The target is an AlpA family phage regulatory protein from Enterobacterales.

Target sequence: MNNNISETYGLLPKTGFVRQRTLMPCLPFSHATLWRRVSAGTFPKPVKISAKITAWRAEDIRDWMNEQNSFYLN

Starting nanobody, numbered sequentially: QVQLVETGGGLVQAGGSLRLSCATSGFVSYNDVPGWYRQAPGKERELVASIYGSRRTNYADSVKGRFTISRDNAKNTISLEMNSLKPDDTAVYYCNIRDRRDPNDNNWGQGTQVTVSS

Backbone model:
Amino acid sequence: MNNNISETYGLLPKTGFVRQRTLMPCLPFSHATLWRRVSAGTFPKPVKISAKITAWRAEDIRDWMNEQNSFYLN
Amino acid sequence: QVQLVETGGGLVQAGGSLRLSCATSGFVSYNDVPGWYRQAPGKERELVASIYGSRRTNYADSVKGRFTISRDNAKNTISLEMNSLKPDDTAVYYCNIRDRRDPNDNNWGQGTQVTVSS
């Protein structure tokens, strides 16, 4: 069994859309914090794919992650 | 729709500095691309500076090294620091917020006049 962080990193696709359920395991905060950050403009907002389907672009999430990693690594 | 109010324009001598501010009335998402545009008399409106995310900036060649854009989401403010001003920088400066995913989804302020005398 591999329990390291690299297993979690591989769950987010490089392209396409992810719904909240798939997104949350990839993030270091709760769903309450997710929506607070969306509202504050500090996390990507989702797109409405259809009337009943709201999802994030995987590229937007990865873009946000890259900016956060650059910030923290300094 | 988010309302945009520009301040900080005025008359300045060549070589001088100004700081423009754009107050936003509400939420600006992470995906939005705030920017400053300018329009001189008889010319088309042109991009001056834009910022995506916290630090991914784009500048017109004519202002690189002299102008700096920044955003402060906590204060709902988009700023343009303008240094080493030249008479060619004379224009009405407009704050804008663009949706990165829809270039026609734009929101504009009323503009603020910047006049650089020699």

All structures and binding effects here are computed estimates, untested by experiment.

## Design 1

Problem: With the starting nanobody as parent, what does S29->K + S54->G do?

Solution: It is predicted to diminish binding. Binder S29 in CDR1 lies against target K45, while S54 in CDR2 hydrogen-bonds to target E67. The variant has no reliable pose. Charge repulsion at K45 or the lost hydroxyl at 54 could be responsible.

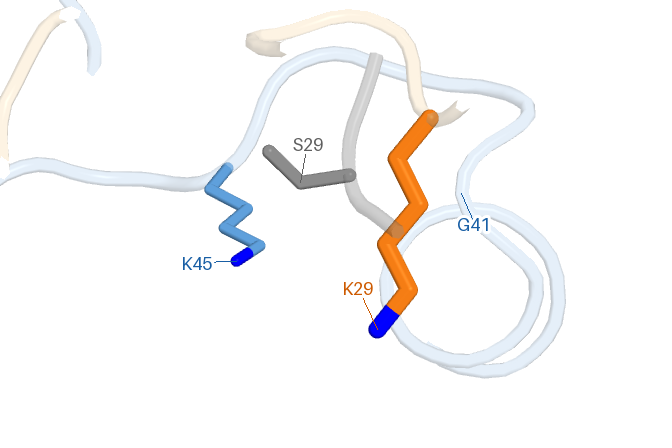
S29->K near target G41 and K45, with the old side chain gray, the new one orange and target residues blue. Here and below, any dashes link polar atoms that lie close in one sampled model; only those that persist from model to model count as bonds in the text.

## Design 2

Problem: How does Y52->F in CDR2 fare?

Solution: It comes out behind in the prediction. Y52 rests against target D63 and hydrogen-bonds to it. Phenylalanine keeps the ring without the hydroxyl, so that bond probably matters, though the new placement is uncertain.

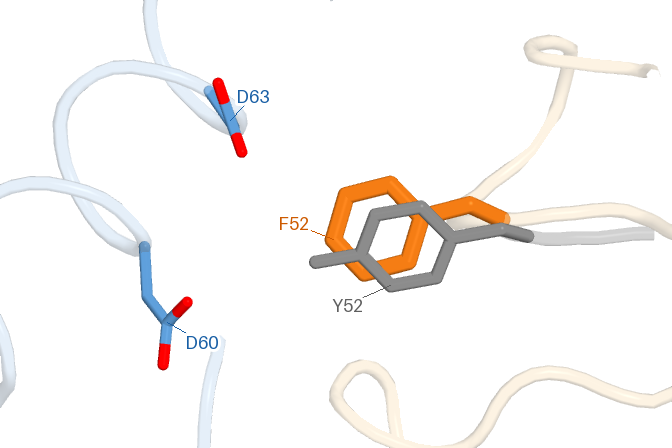
Y52->F near target D60 and D63.

## Design 3

Problem: What follows from Y30->L in CDR1?

Solution: Predicted binding falls. Y30 covers target T42, F43, P44 and W64 and hydrogen-bonds to E67. Leucine yields no dependable pose, and may be too small for this largely nonpolar patch.

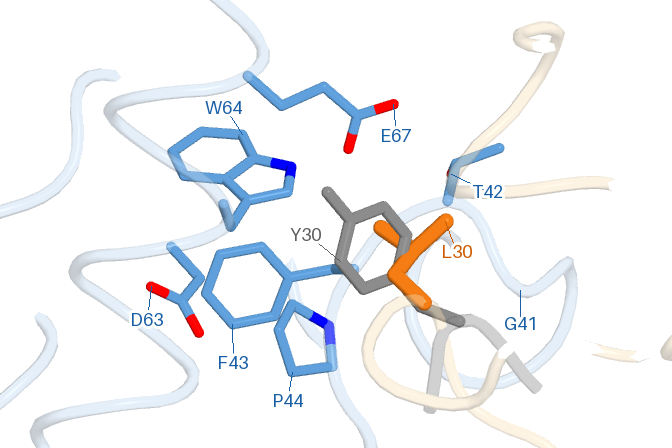
Y30->L with target F43, P44, W64 and E67.

## Design 4

Problem: What happens with F27->A + Y52->F?

Solution: The prediction is about level, and the parent stays. Binder F27 in CDR1 lies along target V38 through G41. Since Y52->F alone falls behind, shrinking residue 27 may compensate, but the pose is too uncertain to show how.

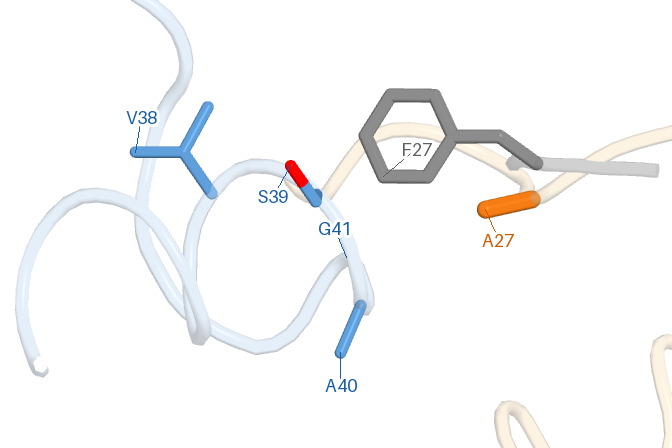
F27->A beside target V38 through G41.

## Design 5

Problem: What is the effect of G53->N in CDR2?

Solution: The change is predicted to diminish binding. G53 only grazes target E67, and the variant cannot be placed reliably. Asparagine might crowd the site or strain the loop between binder Y52 and S54.

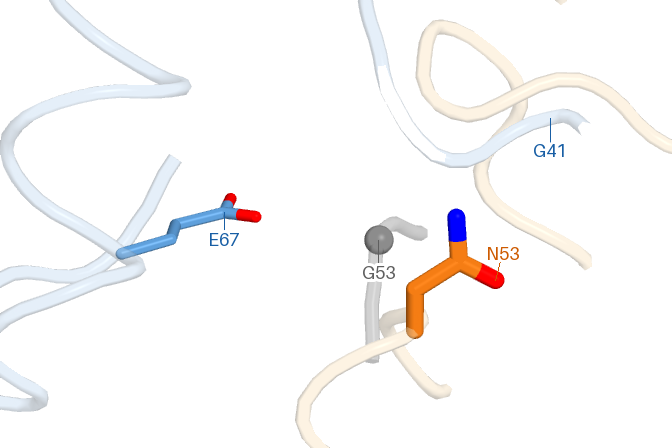
G53->N near target G41 and E67.

## Design 6

Problem: How does S29->D + Y30->N compare with the parent?

Solution: It comes out behind in the prediction, with no trustworthy pose. Aspartate could pair with target K45, but asparagine gives up the ring covering target F43, P44 and W64. Either change may contribute.

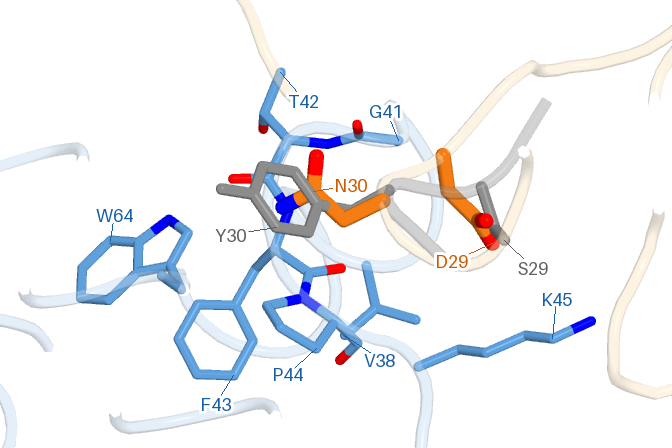
S29->D + Y30->N overlaid on the parent's pose, near target F43, P44, K45 and W64.

## Design 7

Problem: What does F27->V do alone?

Solution: It is predicted to boost binding and becomes the parent. Where phenylalanine spans target V38 through G41, valine touches just A40. A compact nonpolar group may fit this helix end more comfortably, although the contacts alone do not explain the gain.

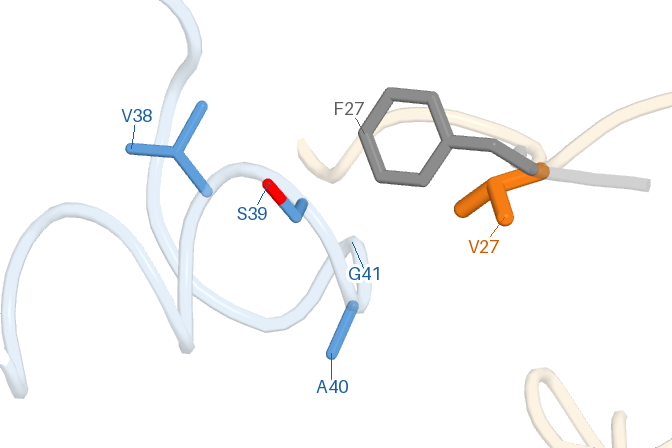
F27->V beside target V38 through G41.

## Design 8

Problem: How does V27->D + Y52->F fare?

Solution: It comes out far behind in the prediction, and its placement is unresolved. A charge replaces the nonpolar group beside target A40, and the hydroxyl bonding to target D63 disappears. The latter is unfavorable alone, and the former may add to the cost.

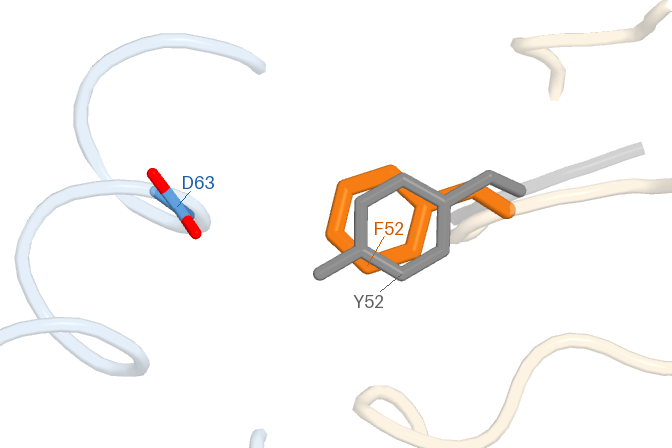
Y52->F beside target D63.

## Design 9

Problem: What comes of Y30->W?

Solution: A large boost in predicted binding makes this the parent. Tryptophan gives up tyrosine's hydrogen bond to target E67, but keeps T42, F43, P44 and W64 and also lies against D63 and E67. Its broader ring probably fills the patch better.

Other binder residues gain too: N31 settles against target D60, D32 forms a salt bridge with target K45, and R56 hydrogen-bonds to the backbone of target D63.

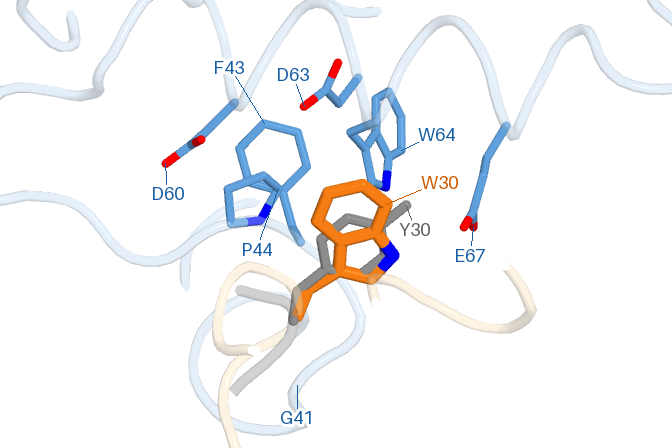
Y30->W with target F43, P44, D63, W64 and E67.

## Design 10

Problem: What does W30->Y + D32->Q in CDR1 do?

Solution: The pair is predicted to diminish binding. Tyrosine recovers its hydrogen bond to target E67 but covers less, and neutral Q32 loses the salt bridge to target K45. An added backbone hydrogen bond from binder R55 to E67 evidently does not compensate. Design 9 implicates the ring change, leaving the share of D32->Q unknown.

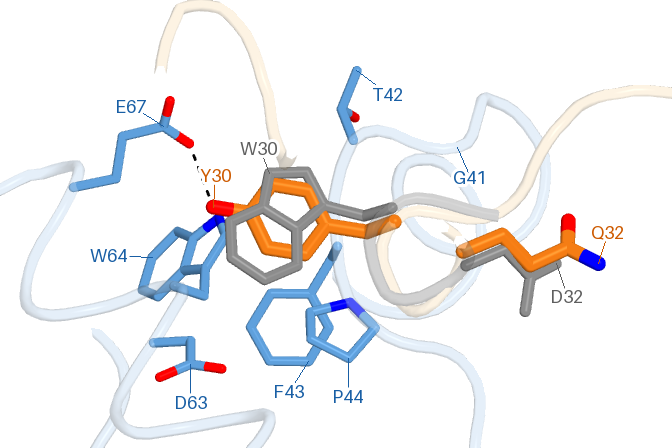
W30->Y + D32->Q near target F43, P44, W64 and E67.

## Design 11

Problem: How does V27->D fare alone?

Solution: It comes out behind in the prediction. Valine's contact with target A40 gives way to a faint brush with S39. The carboxylate finds no charged partner, which probably makes it a poor substitute.

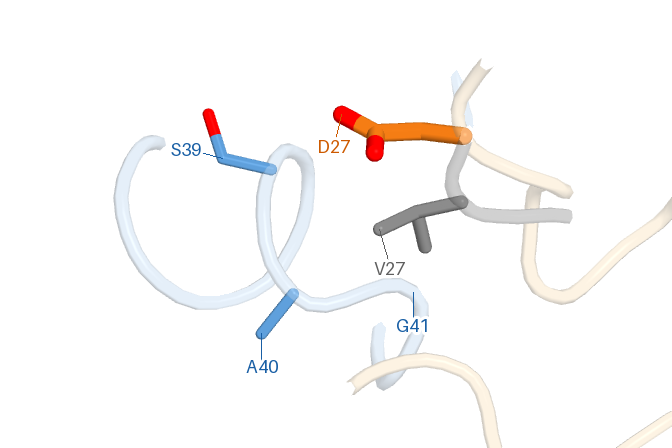
V27->D beside target S39, A40 and G41.

## Design 12

Problem: What is the effect of R101->A in CDR3?

Solution: Predicted binding is essentially unchanged, so the parent stays. Binder R101 lies against target R57 and forms a salt bridge with D60, whereas alanine only skims target V47 and R57. The bridge seems dispensable, perhaps because repulsion between the arginines offsets it.

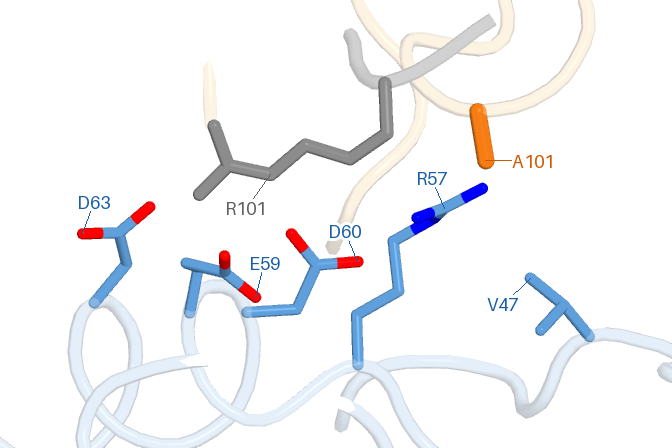
R101->A near target V47, R57 and D60.

## Design 13

Problem: What happens with W30->L?

Solution: The prediction puts it far behind, without a credible pose. Leucine cannot match the ring's reach from target T42 to E67. Together with design 3, this suggests that hydrophobicity is insufficient without a broad aromatic face.

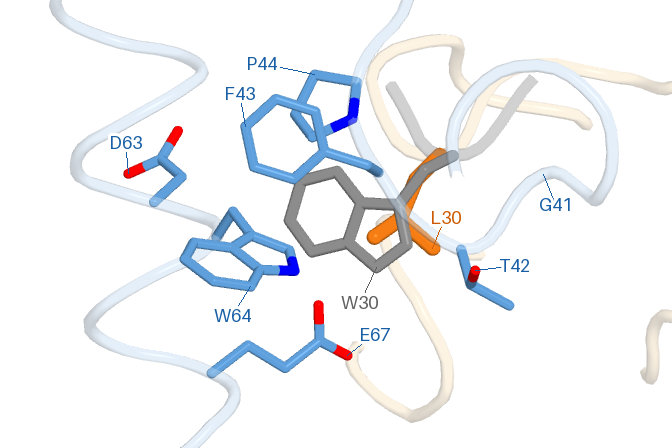
W30->L with target F43, P44, D63, W64 and E67.

## Design 14

Problem: How does N31->Y + R55->H, spanning CDR1 and CDR2, compare?

Solution: It is predicted to diminish binding sharply. Binder N31 touches target P44 and hydrogen-bonds to D60 and the K45 backbone, while binder R55 bonds to the backbone of target E67. Tyrosine may be too bulky and histidine too short, but the changes are untested separately and the pose is uncertain.

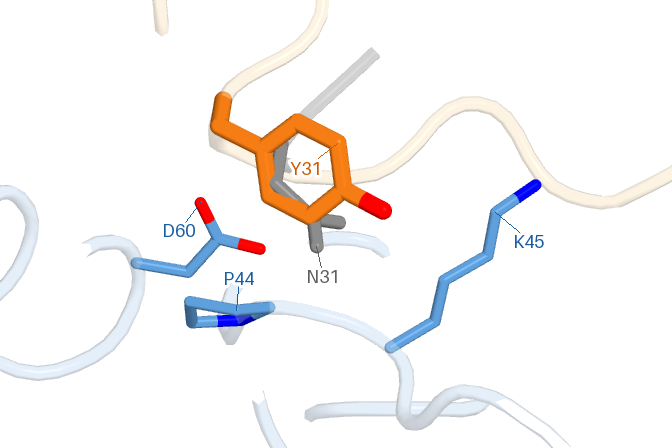
N31->Y near target P44, K45 and D60.

## Design 15

Problem: What follows from S29->Y + W30->D?

Solution: This design comes out far behind in the prediction and lacks a settled pose. Aspartate offers a charge to the target's nonpolar F43, P44 and W64, while tyrosine adds bulk beside K45. Losing tryptophan is a likely cause, though neither change is isolated.

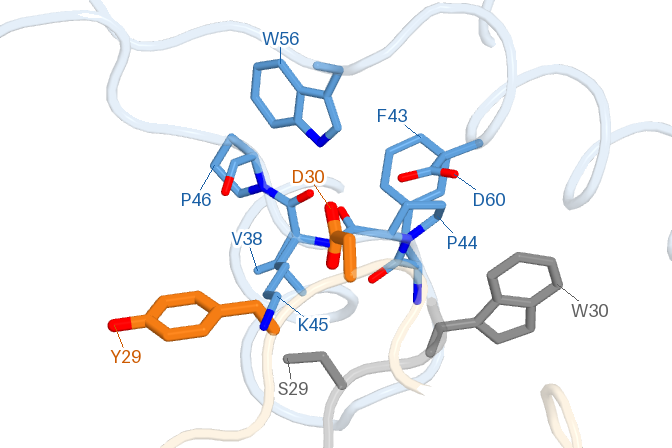
S29->Y + W30->D overlaid on the parent's pose, near target F43, P44 and K45.

## Design 16

Problem: What does S29->D do alone?

Solution: Predicted binding drops steeply. D29 keeps serine's contact with target K45 and adds a salt bridge, but binder D32 loses its own bridge to that lysine. Binder N31 also stops packing against target D60, and R56 loses its bond to the target D63 backbone. The new charge appears to compete with D32 and unsettle the wider interface.

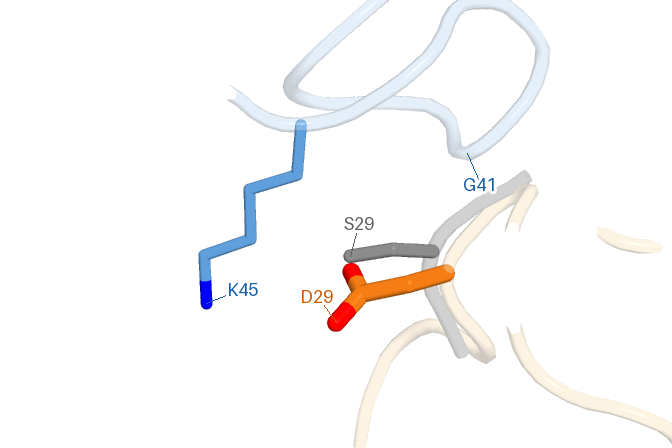
S29->D near target G41 and K45.

## Design 17

Problem: How does R101->H + D105->Y in CDR3 fare?

Solution: It comes out ahead in the prediction and becomes the parent. H101 still lies against target R57, with a hydrogen bond to D60 replacing the salt bridge. A mostly neutral ring may suit this mixed-charge spot. Binder residue 105 has no lasting target contact before or after, but could act indirectly, so the credit belongs to the pair.

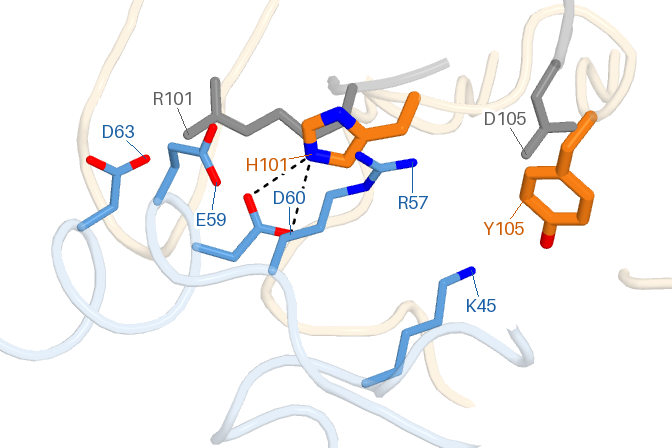
R101->H + D105->Y near target K45, R57 and D60.

## Design 18

Problem: What comes of V28->I + R100->K, in CDR1 and CDR3?

Solution: The prediction is roughly even, and the parent stays. Either residue at binder position 28 just brushes target G41. Binder R100 forms salt bridges with target D60 and D63, while lysine keeps only D63. Retaining a positive charge may be enough.

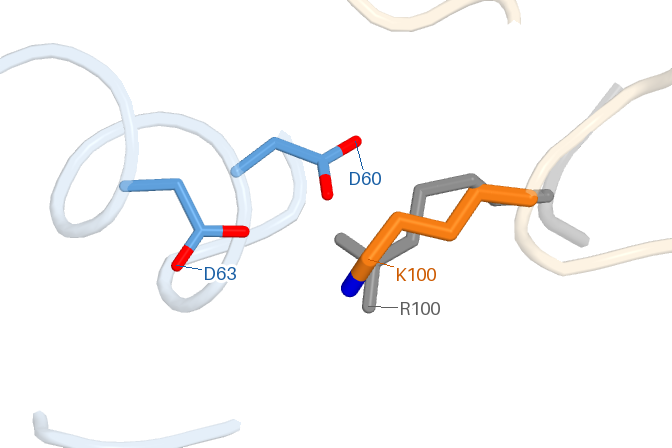
R100->K near target D60 and D63.

## What the target wants

The best design carries F27->V + Y30->W + R101->H + D105->Y and comes out far ahead of the start in the prediction, with a confidently modeled interface.

Final sequence: QVQLVETGGGLVQAGGSLRLSCATSGVVSWNDVPGWYRQAPGKERELVASIYGSRRTNYADSVKGRFTISRDNAKNTISLEMNSLKPDDTAVYYCNIRDRHDPNYNNWGQGTQVTVSS

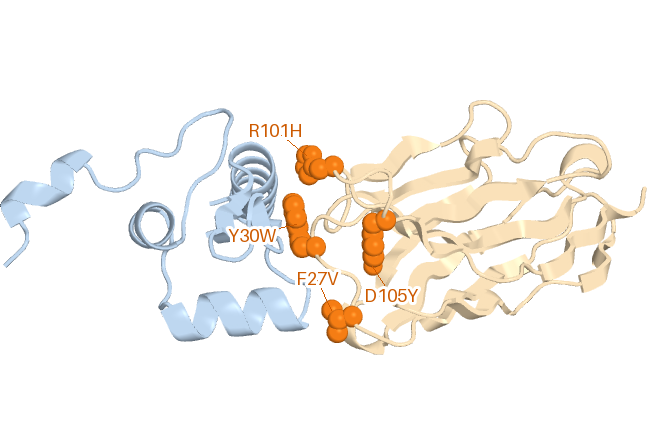
The final complex, with the target pale blue, the binder pale orange and side chains differing from the start as orange spheres.

The predictions favor a broad aromatic at binder position 30, tryptophan above all, over target T42, F43, P44 and W64. Beside it, they favor compact, nonpolar V27 against target A40 and small, neutral S29 against target K45. That lysine pairs with binder D32 and D99 in the final model.

The target's acidic D60, D63 and E67 are met by hydrogen-bond donors and positive charges: binder N31 and H101 at D60, Y52 at D63, S54 and R56 at E67, and R100 at both aspartates. Binder R55 and framework N73 bond to the target backbone at E67 and G41. Among these, only Y52's hydroxyl is supported by a single change, and position 101 tolerates losing its charge.

The predictions argue against leucine at binder position 30, aspartate at 27 or 29, phenylalanine at 52 and asparagine at 53. They favor preserving the surrounding contacts over adding a salt bridge that disrupts them.